Researcher: The target is a putative nucleotidyltransferase from Acidithiobacillus.

Target sequence: MSTATEVVLQKMKADRLAVCRQLSEDYLQIAREKLLPSLIDLFDPDTIWVFGSVARRTATEDSDIDLLIVSGPGLDGVPWLKRQQMAMEAVTQTGMPFGCDIIVWTESEWKKEMRGCNGIQRECLRNNEVIYER

Starting nanobody, numbered sequentially like the target: EVQLVESGGGLVQAGGSLRLSCAASGFELEEGSTTWYRQAPGKEREWVAAIARSGLSFYADSVKGRFTISRDNSKNTVYLQMNSLKPEDTAVYYCNVGERKEGRPRYYYWGQGTQVTVSS

Backbone model:
């Protein structure tokens, strides 16, 4: 491989990373502007986190934004699956221009998950960003 | 002191209607979400419906299309309009709110419940 070829490949990689970073920032801005107000009204949350490729700044055009919500107390008795369905209905009503994956935990579920030994869940939480806190 | 008082229960024939009320004092219902649950004898407490702070409403599949939850902020009261009642709807109905204050544990408030009995 020639030195000129190596320079071109490094430039292409740098350009791709910059695009992913910018797209991730765009995803975050759109979520803050369009989606967060609806989720705050619906769940009265303690915290909303972003994780996955958007948080890592590696999103592509095919990426979803991944959100984790710690729900406020008024909906603690709503079943797990129904809380996720409520979140997805809110996404539909806002007309988000990209996919959204949302996990809604109650405070007690959040505390239980944080004490768990599931390495995958802990790694997801290590690569996150708080975008709303009460 | 937060208090929730349910009312409006009673005996009704299948196909009939009832409207339950949950009147709150010490807590502004528009500040959070209010949830209706029910518990039939020998069964676990079951979620029925919820109304978010924004006024958006949600329902268990078993009651969707028959029950309507609503809130009157001027009366600080949440309602559950129950139409097309079935014997399976027989239960004690409870309203519930949860409260989180900064730096304090969550508190959950329940009413005493109101009995709904649907005869065939």
């Amino acid at each position: 491989m020639s030195t000129a070829t190596e320079v071109v490949l490094q430039k292409m990689k740098a350009d791709r990373l910059a695009v992913c970073r910018q797209l991730s920032e765009d995803y975050l801005q759109i979520a803050r502007e369009k989606l967060l107000p609806s989720l705050i009204d619906l769940f009265d949350p303690d915290t909303i986190w972003v994780f996955g490729s958007v948080a890592r700044r590696t999103a592509t055009e095919d990426s979803d934004i991944d959100l984790l919500i710690v729900s406020g107390p008024g909906l603690d008795g709503v079943p797990w699956l129904k809380r996720q369905q409520m979140a997805m209905e809110a996404v539909t009503q806002t007309g988000m221009p990209f996919g959204c994956d949302i996990i809604v935990w109650t405070e007690s579920e959040w505390k239980k998950e944080m004490r768990g030994c599931n390495g995958i869940q802990r790694e997801c939480l290590r690569n996150n960003e708080v975008i709303y806190e009460r | 002191e937060v208090q929730l008082v349910e009312s409006g229960g009673g005996l009704v024939q299948a196909g009939g209607s009832l409207r339950l009320s949950c009147a709150a004092s010490g807590f502004e219902l528009e500040e959070g979400s209010t949830t209706w649950y029910r518990q039939a004898p020998g069964k676990e407490r079951e979620w029925v419906a919820a109304i978010a702070r924004s006024g958006l409403s949600f329902y268990a599949d078993s009651v969707k299309g028959r029950f309507t939850i609503s809130r009157d902020n001027s009366k600080n009261t949440v309602y559950l309009q129950m139409n097309s009642l079935k014997p399976e709807d027989t239960a004690v109905y409870y309203c519930n709110v949860g409260e989180r204050k900064e730096g304090r544990p969550r508190y959950y408030y329940w009413g005493q419940g109101t009995q709904v009995t649907v005869s065939s």

Modeller: All structures and binding outcomes here are computed predictions, not measurements.

Researcher: The first design changes the binder's F58 in CDR2, which has no reliably modelled contacts. With F58N, is predicted binding stronger or weaker?

Modeller: Weaker. Neither version settles convincingly on the target, so contacts cannot explain it. The starting design remains the running best.

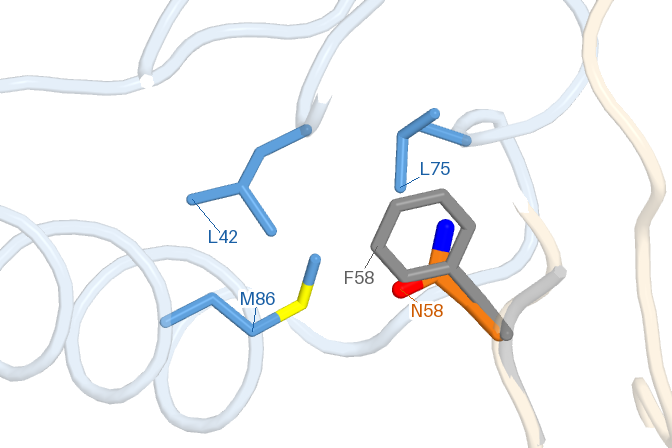
F58N near target L42, L75 and M86, with the old binder laid onto the new pose, the old side chain gray, the new one orange and target residues blue. Here and below, any dashes link polar atoms that lie close in one sampled model; a bond that most other predictions lack is treated as absent in the text.

Researcher: L56R+R100H changes CDR2 and CDR3, again with no dependable contacts beforehand. Does it reduce predicted binding?

Modeller: No, it increases it, and this becomes the running best. A definite pose appears. Binder R56 forms a salt bridge with target D41 and lies against L42. Binder H100 hydrogen-bonds to target D44, D46 and R134. Both plausibly suit this acidic surface, though their contributions cannot be separated.

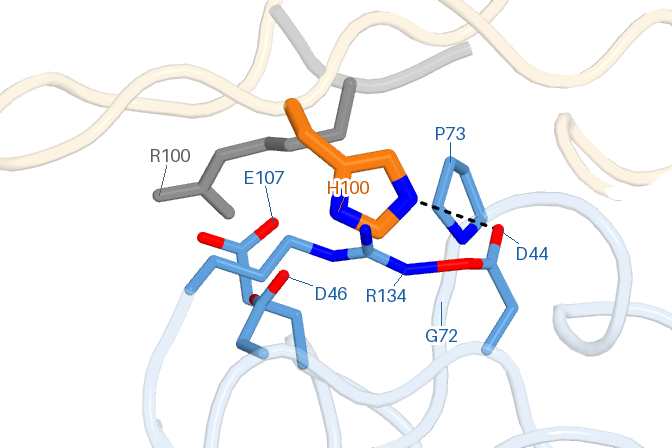
R100H beside target D44, D46, P73 and R134.

Researcher: R56I+R106K replaces the binder arginine that pairs with target D41, and one in CDR3 that pairs with target D46, D76 and E107. Does it sacrifice predicted strength?

Modeller: Yes, heavily, and the pose becomes uncertain. Isoleucine cannot make a salt bridge, and lysine keeps the charge but lacks arginine's broad hydrogen-bonding head. Either loss could be responsible.

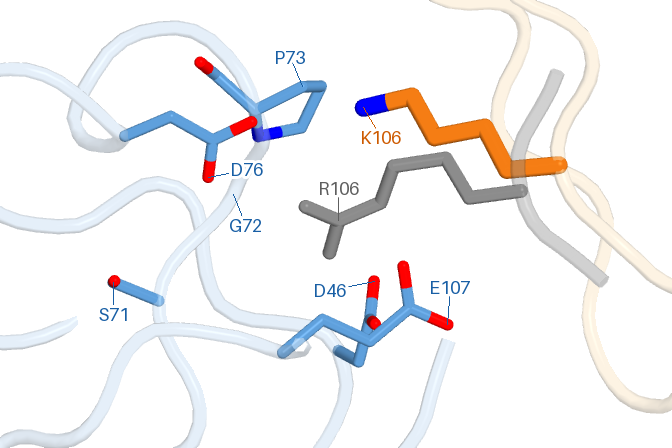
R106K laid onto the earlier pose, near target D46, D76 and E107.

Researcher: Binder S33, in CDR1, touches target P73 and hydrogen-bonds to the G74 backbone. Binder Y108, in CDR3, rests on target P73 and hydrogen-bonds to D76. Is predicted binding better after S33N+Y108G, or not?

Modeller: Not. It's far worse, with no reliable pose. Glycine removes the ring and hydroxyl that meet the target loop, and asparagine may crowd that same loop.

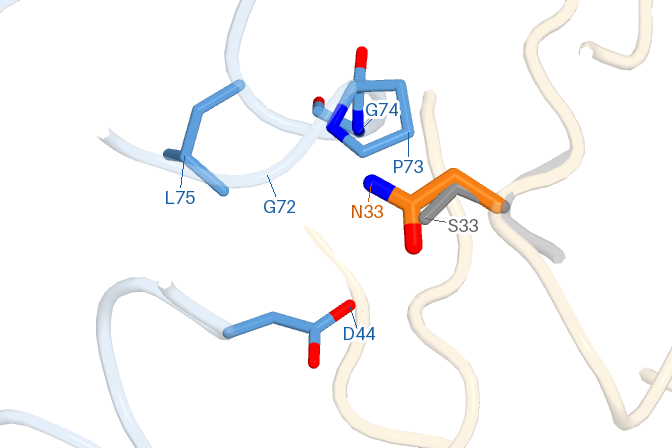
S33N laid onto the earlier pose, near target P73, G74 and L75.

Researcher: Binder R53, in CDR2, forms a salt bridge with target D44 but also lies against the like-charged R134. Binder G98, in CDR3, grazes target P73. Is the predicted effect of R53D+G98Q positive, negative or null?

Modeller: Strongly negative, and no clear pose remains. Aspartate might repel target D44, or glutamine might not fit where glycine sits.

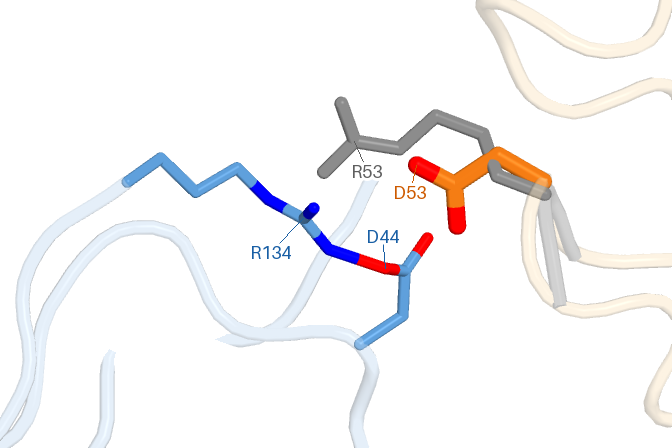
R53D laid onto the earlier pose, near target D44 and R134.

Researcher: S33K+T35S changes the CDR1 serine bonded to target G74 and a threonine that brushes target P73 and G74. Would you predict a stronger or weaker binder?

Modeller: Much weaker, with no trustworthy placement. A long lysine may not fit against the loop, even with acids nearby, but T35S could contribute too.

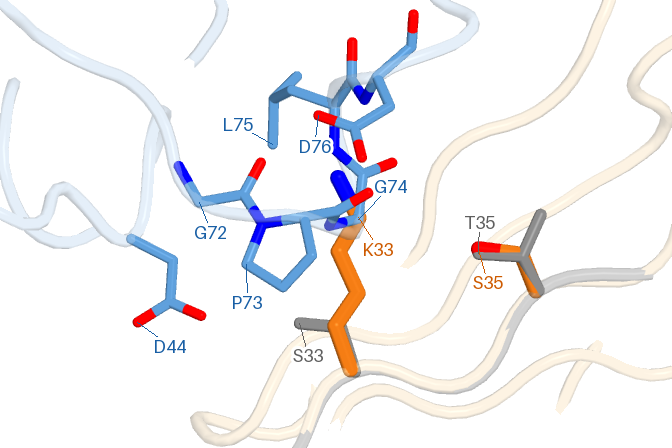
S33K+T35S laid onto the earlier pose, near target D44, P73, G74 and D76.

Researcher: S33F+R53W puts aromatic rings in place of that serine and the arginine paired with target D44. Does it reduce modelled binding?

Modeller: Yes, sharply, and the pose dissolves. Added bulk and the missing salt bridge are both plausible causes.

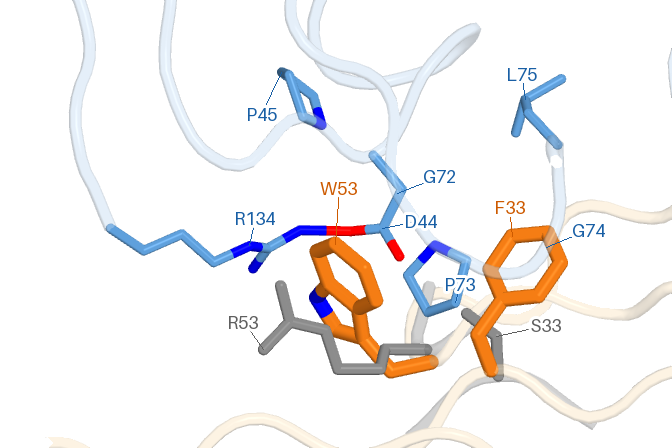
S33F+R53W laid onto the earlier pose, near target D44, P73, G74 and R134.

Researcher: S33P alone replaces the serine that meets target P73 and G74. Does it sacrifice predicted strength?

Modeller: No, strength improves, making this the running best. The pose shifts, and binder P33 nestles against target D44 and L75. Binder T35 now hydrogen-bonds to the target's G74 backbone and framework Y37 to the G77 backbone, while binder W47 loses contact with G77. A compact, rigid residue may let CDR1 seat better.

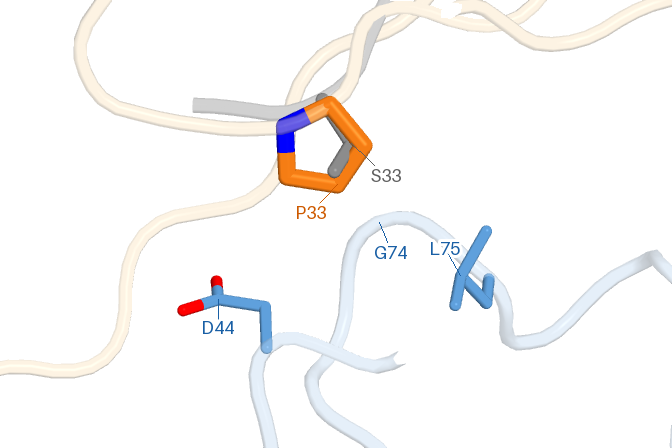
S33P near target D44, G74 and L75, with the old binder laid onto the new pose.

Researcher: Binder F58 now lies against target L42 and M86. Is predicted binding better after F58N in this setting, or not?

Modeller: Better, yes, and it joins the running best. N58 touches only target M86, and binder W47 regains target G77. The smaller side chain may let the neighbouring framework settle. The same change hurts the starting design, so its value seems to depend on the pose around it.

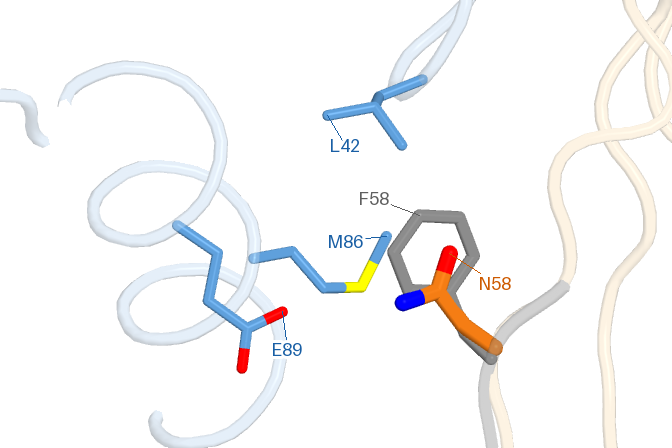
F58N near target L42, M86 and E89.

Researcher: Binder Y108 covers target P73 and D76 and hydrogen-bonds to D76. Is the effect of Y108L on predicted affinity positive, negative or null?

Modeller: Negative. Leucine still reaches target P73 but loses D76, and the binder's P33 and W47 lose contacts too. Hydrophobic bulk seems a poor substitute for a ring with a hydroxyl.

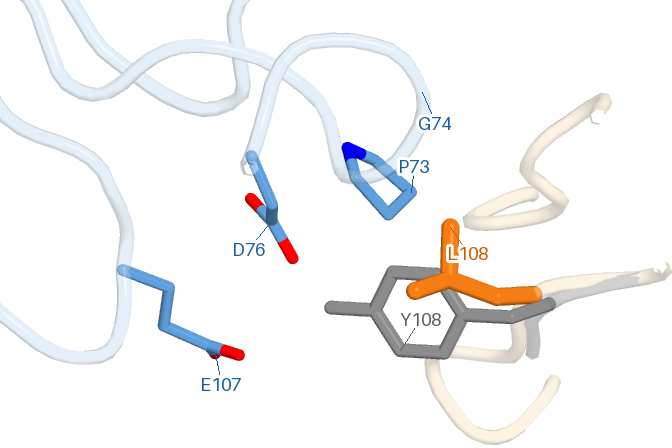
Y108L near target P73, G74, D76 and E107.

Researcher: Binder K101, in CDR3, makes no lasting contact with the target. Does K101F give a stronger or weaker binder in the predictions?

Modeller: Much weaker. Phenylalanine makes no lasting contact either, and binder H100 merely swaps a backbone hydrogen bond to target R134 for a side-chain one. The contacts don't explain so large a drop.

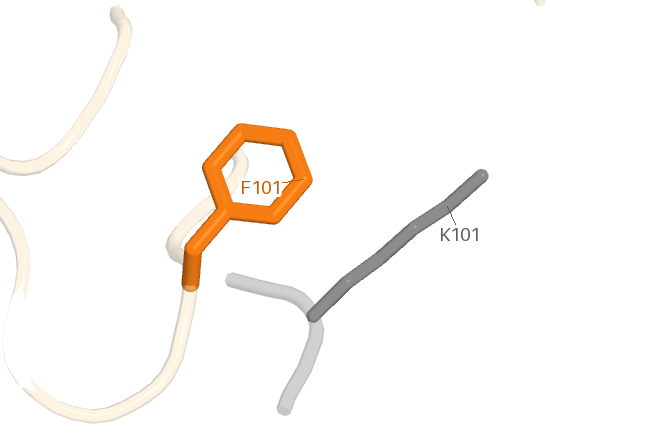
K101F, with no target residue close enough to draw.

Researcher: Binder G98 just skims target P73 and G74. Does G98S reduce predicted binding?

Modeller: Yes, greatly, and the pose is no longer dependable. CDR3 may need glycine's backbone freedom here.

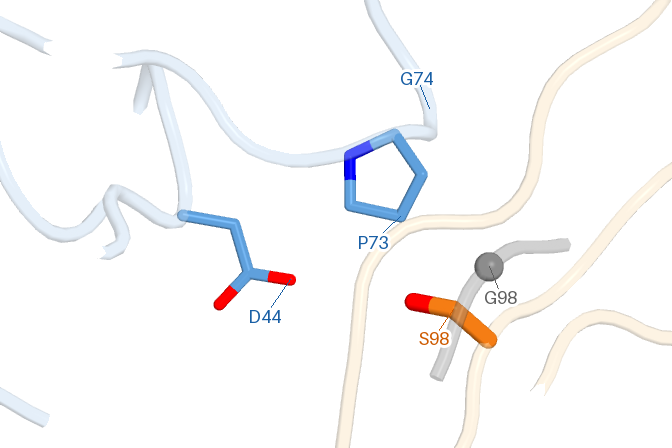
G98S near target D44, P73 and G74.

Researcher: In the binder's CDR3, P105 has no steady partner and Y107 only brushes target P73. Does P105G+Y107G sacrifice predicted strength?

Modeller: No, strength improves, and this is the new running best. Neither glycine adds a contact, but binder H100 gains hydrogen bonds and packing with target D44. Its backbone bond to target R134 goes, as does binder T35's bond to target G74. A more flexible loop may seat the histidine better, though neither change is tested alone.

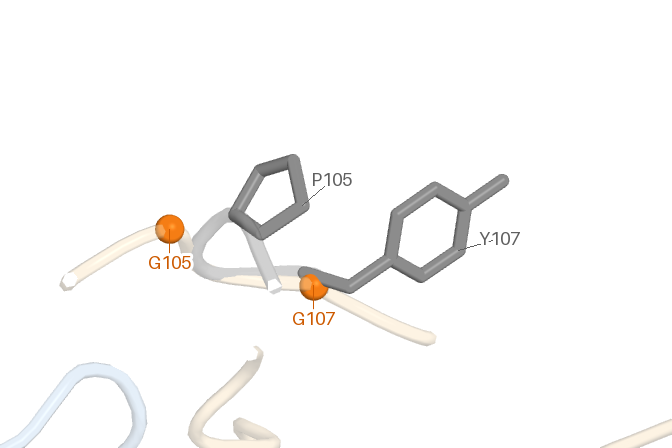
P105G+Y107G, with no target residue close enough to draw.

Researcher: Binder R53 now hydrogen-bonds through its backbone to target D41, and binder Y108 still meets target P73 and D76. Is predicted binding better after R53Q+Y108L, or not?

Modeller: Not. It's far worse. Q53 keeps the backbone bond, but L108 loses target D76. So does binder R106, and the binder's H100 and R104 also lose contacts. CDR3's grip seems to loosen, and losing a positive charge near target acids may add to that.

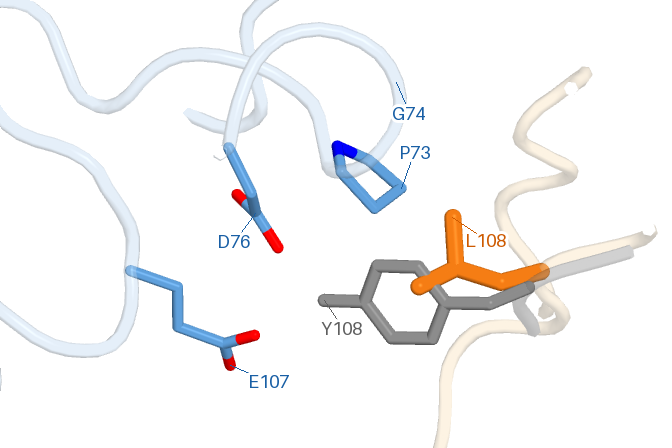
Y108L near target P73, D76 and E107.

Researcher: E102P+Y108L changes a CDR3 glutamate with no steady partner, along with the tyrosine on target P73 and D76. Is the predicted effect positive, negative or null?

Modeller: Negative. P102 finds no partner, and L108 again keeps only target P73. Binder T35 and Y37 gain bonds to the target's G74 backbone, but binder H100 lets go of target D46 and the D44 backbone. The drop agrees with Y108L alone, leaving proline's role unclear.

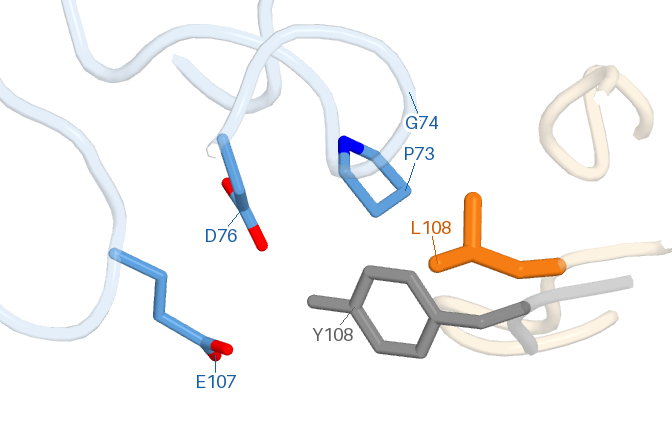
Y108L beside target P73, G74 and D76.

Researcher: G98V replaces the binder glycine that grazes target P73 and G74. Would you expect a stronger or weaker binder?

Modeller: Weaker. Valine presses on target P73, and binder D61 gains a salt bridge with target K82, but binder H100 again loses target D46 and the D44 backbone. Serine fares worse in its own design, so size alone is no explanation. Glycine may permit a loop shape that positions H100.

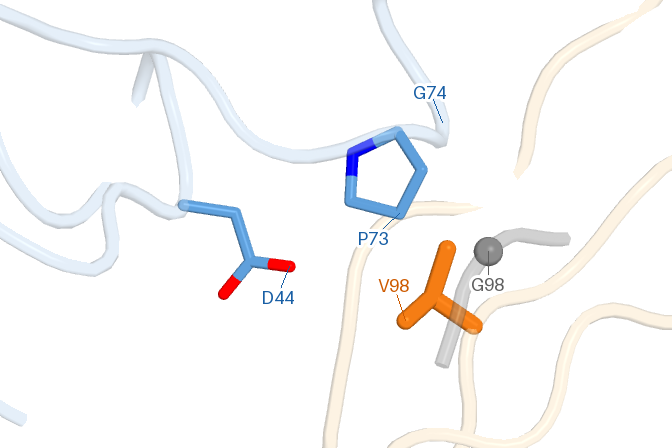
G98V near target D44, P73 and G74.

Researcher: Binder S54, in CDR2, hydrogen-bonds to target D41. Binder H100 bonds to target D44 and D46 and rests against P73 and R134. Does S54Y+H100Y reduce predicted binding?

Modeller: Yes, severely, leaving no convincing pose. Tyrosine can hydrogen-bond, but it may be too long for either of these close polar contacts.

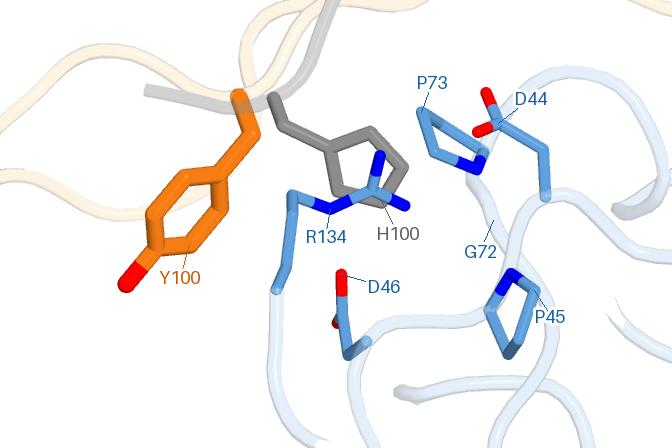
H100Y near target D44, D46, P73 and R134.

Researcher: Binder R104, in CDR3, hydrogen-bonds to target T47. Does R104G sacrifice predicted strength?

Modeller: No, strength is roughly preserved, and the running best stays as it is. Glycine only brushes target E107, and binder R53 loses its backbone bond to target D41. The T47 bond appears dispensable.

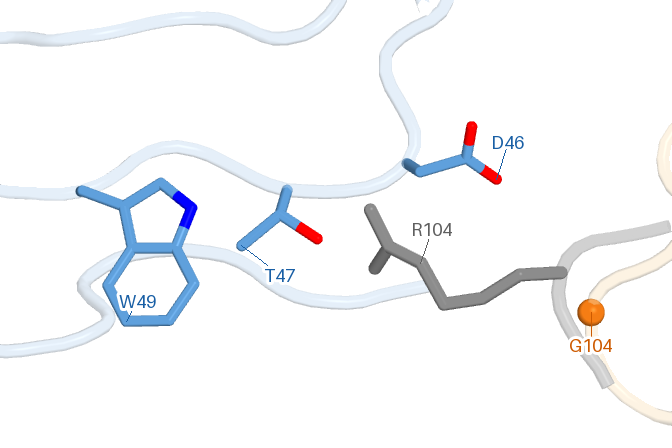
R104G near target D46, T47 and W49.

Researcher: Which design is best overall?

Modeller: The one carrying S33P+L56R+N58 in place of F58, together with R100H+P105G+Y107G. It is predicted to bind far better than the start, with a well-defined interface.

Final sequence: EVQLVESGGGLVQAGGSLRLSCAASGFELEEGPTTWYRQAPGKEREWVAAIARSGRSNYADSVKGRFTISRDNSKNTVYLQMNSLKPEDTAVYYCNVGEHKEGRGRGYYWGQGTQVTVSS

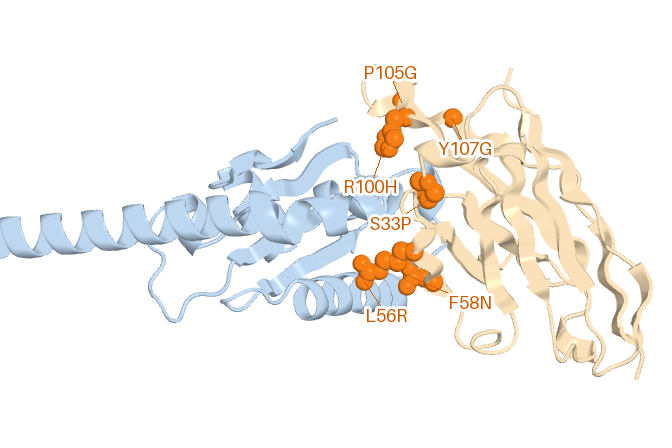
The final complex, with the target pale blue, the binder pale orange and side chains that differ from the start as orange spheres.

Researcher: What does this target want from a binder?

Modeller: The predictions favor hydrogen-bond donors and positive charge facing its acids. In CDR3, that means H100 against target D44 and D46, R106 against target D46, D76 and E107, and Y108 over target P73 and D76. Glycine is preferred at binder position 98, and the pair at 105 and 107 helps.

In CDR1, compact P33 fits against target D44 and L75. In CDR2, S54 and the R53 backbone hold target D41, R56 now meets target L42 and Q93, and N58 touches target M86. Framework Y37 and W47 cover the target loop around G77.

The predictions argue against adding a side chain at binder position 98, losing the tyrosine at 108, or putting phenylalanine at 101, although that position makes no steady contact. Larger residues at 33, 54 and 100, and removing the arginines at 53, 56 or 106, also look risky, but that evidence comes only from paired changes.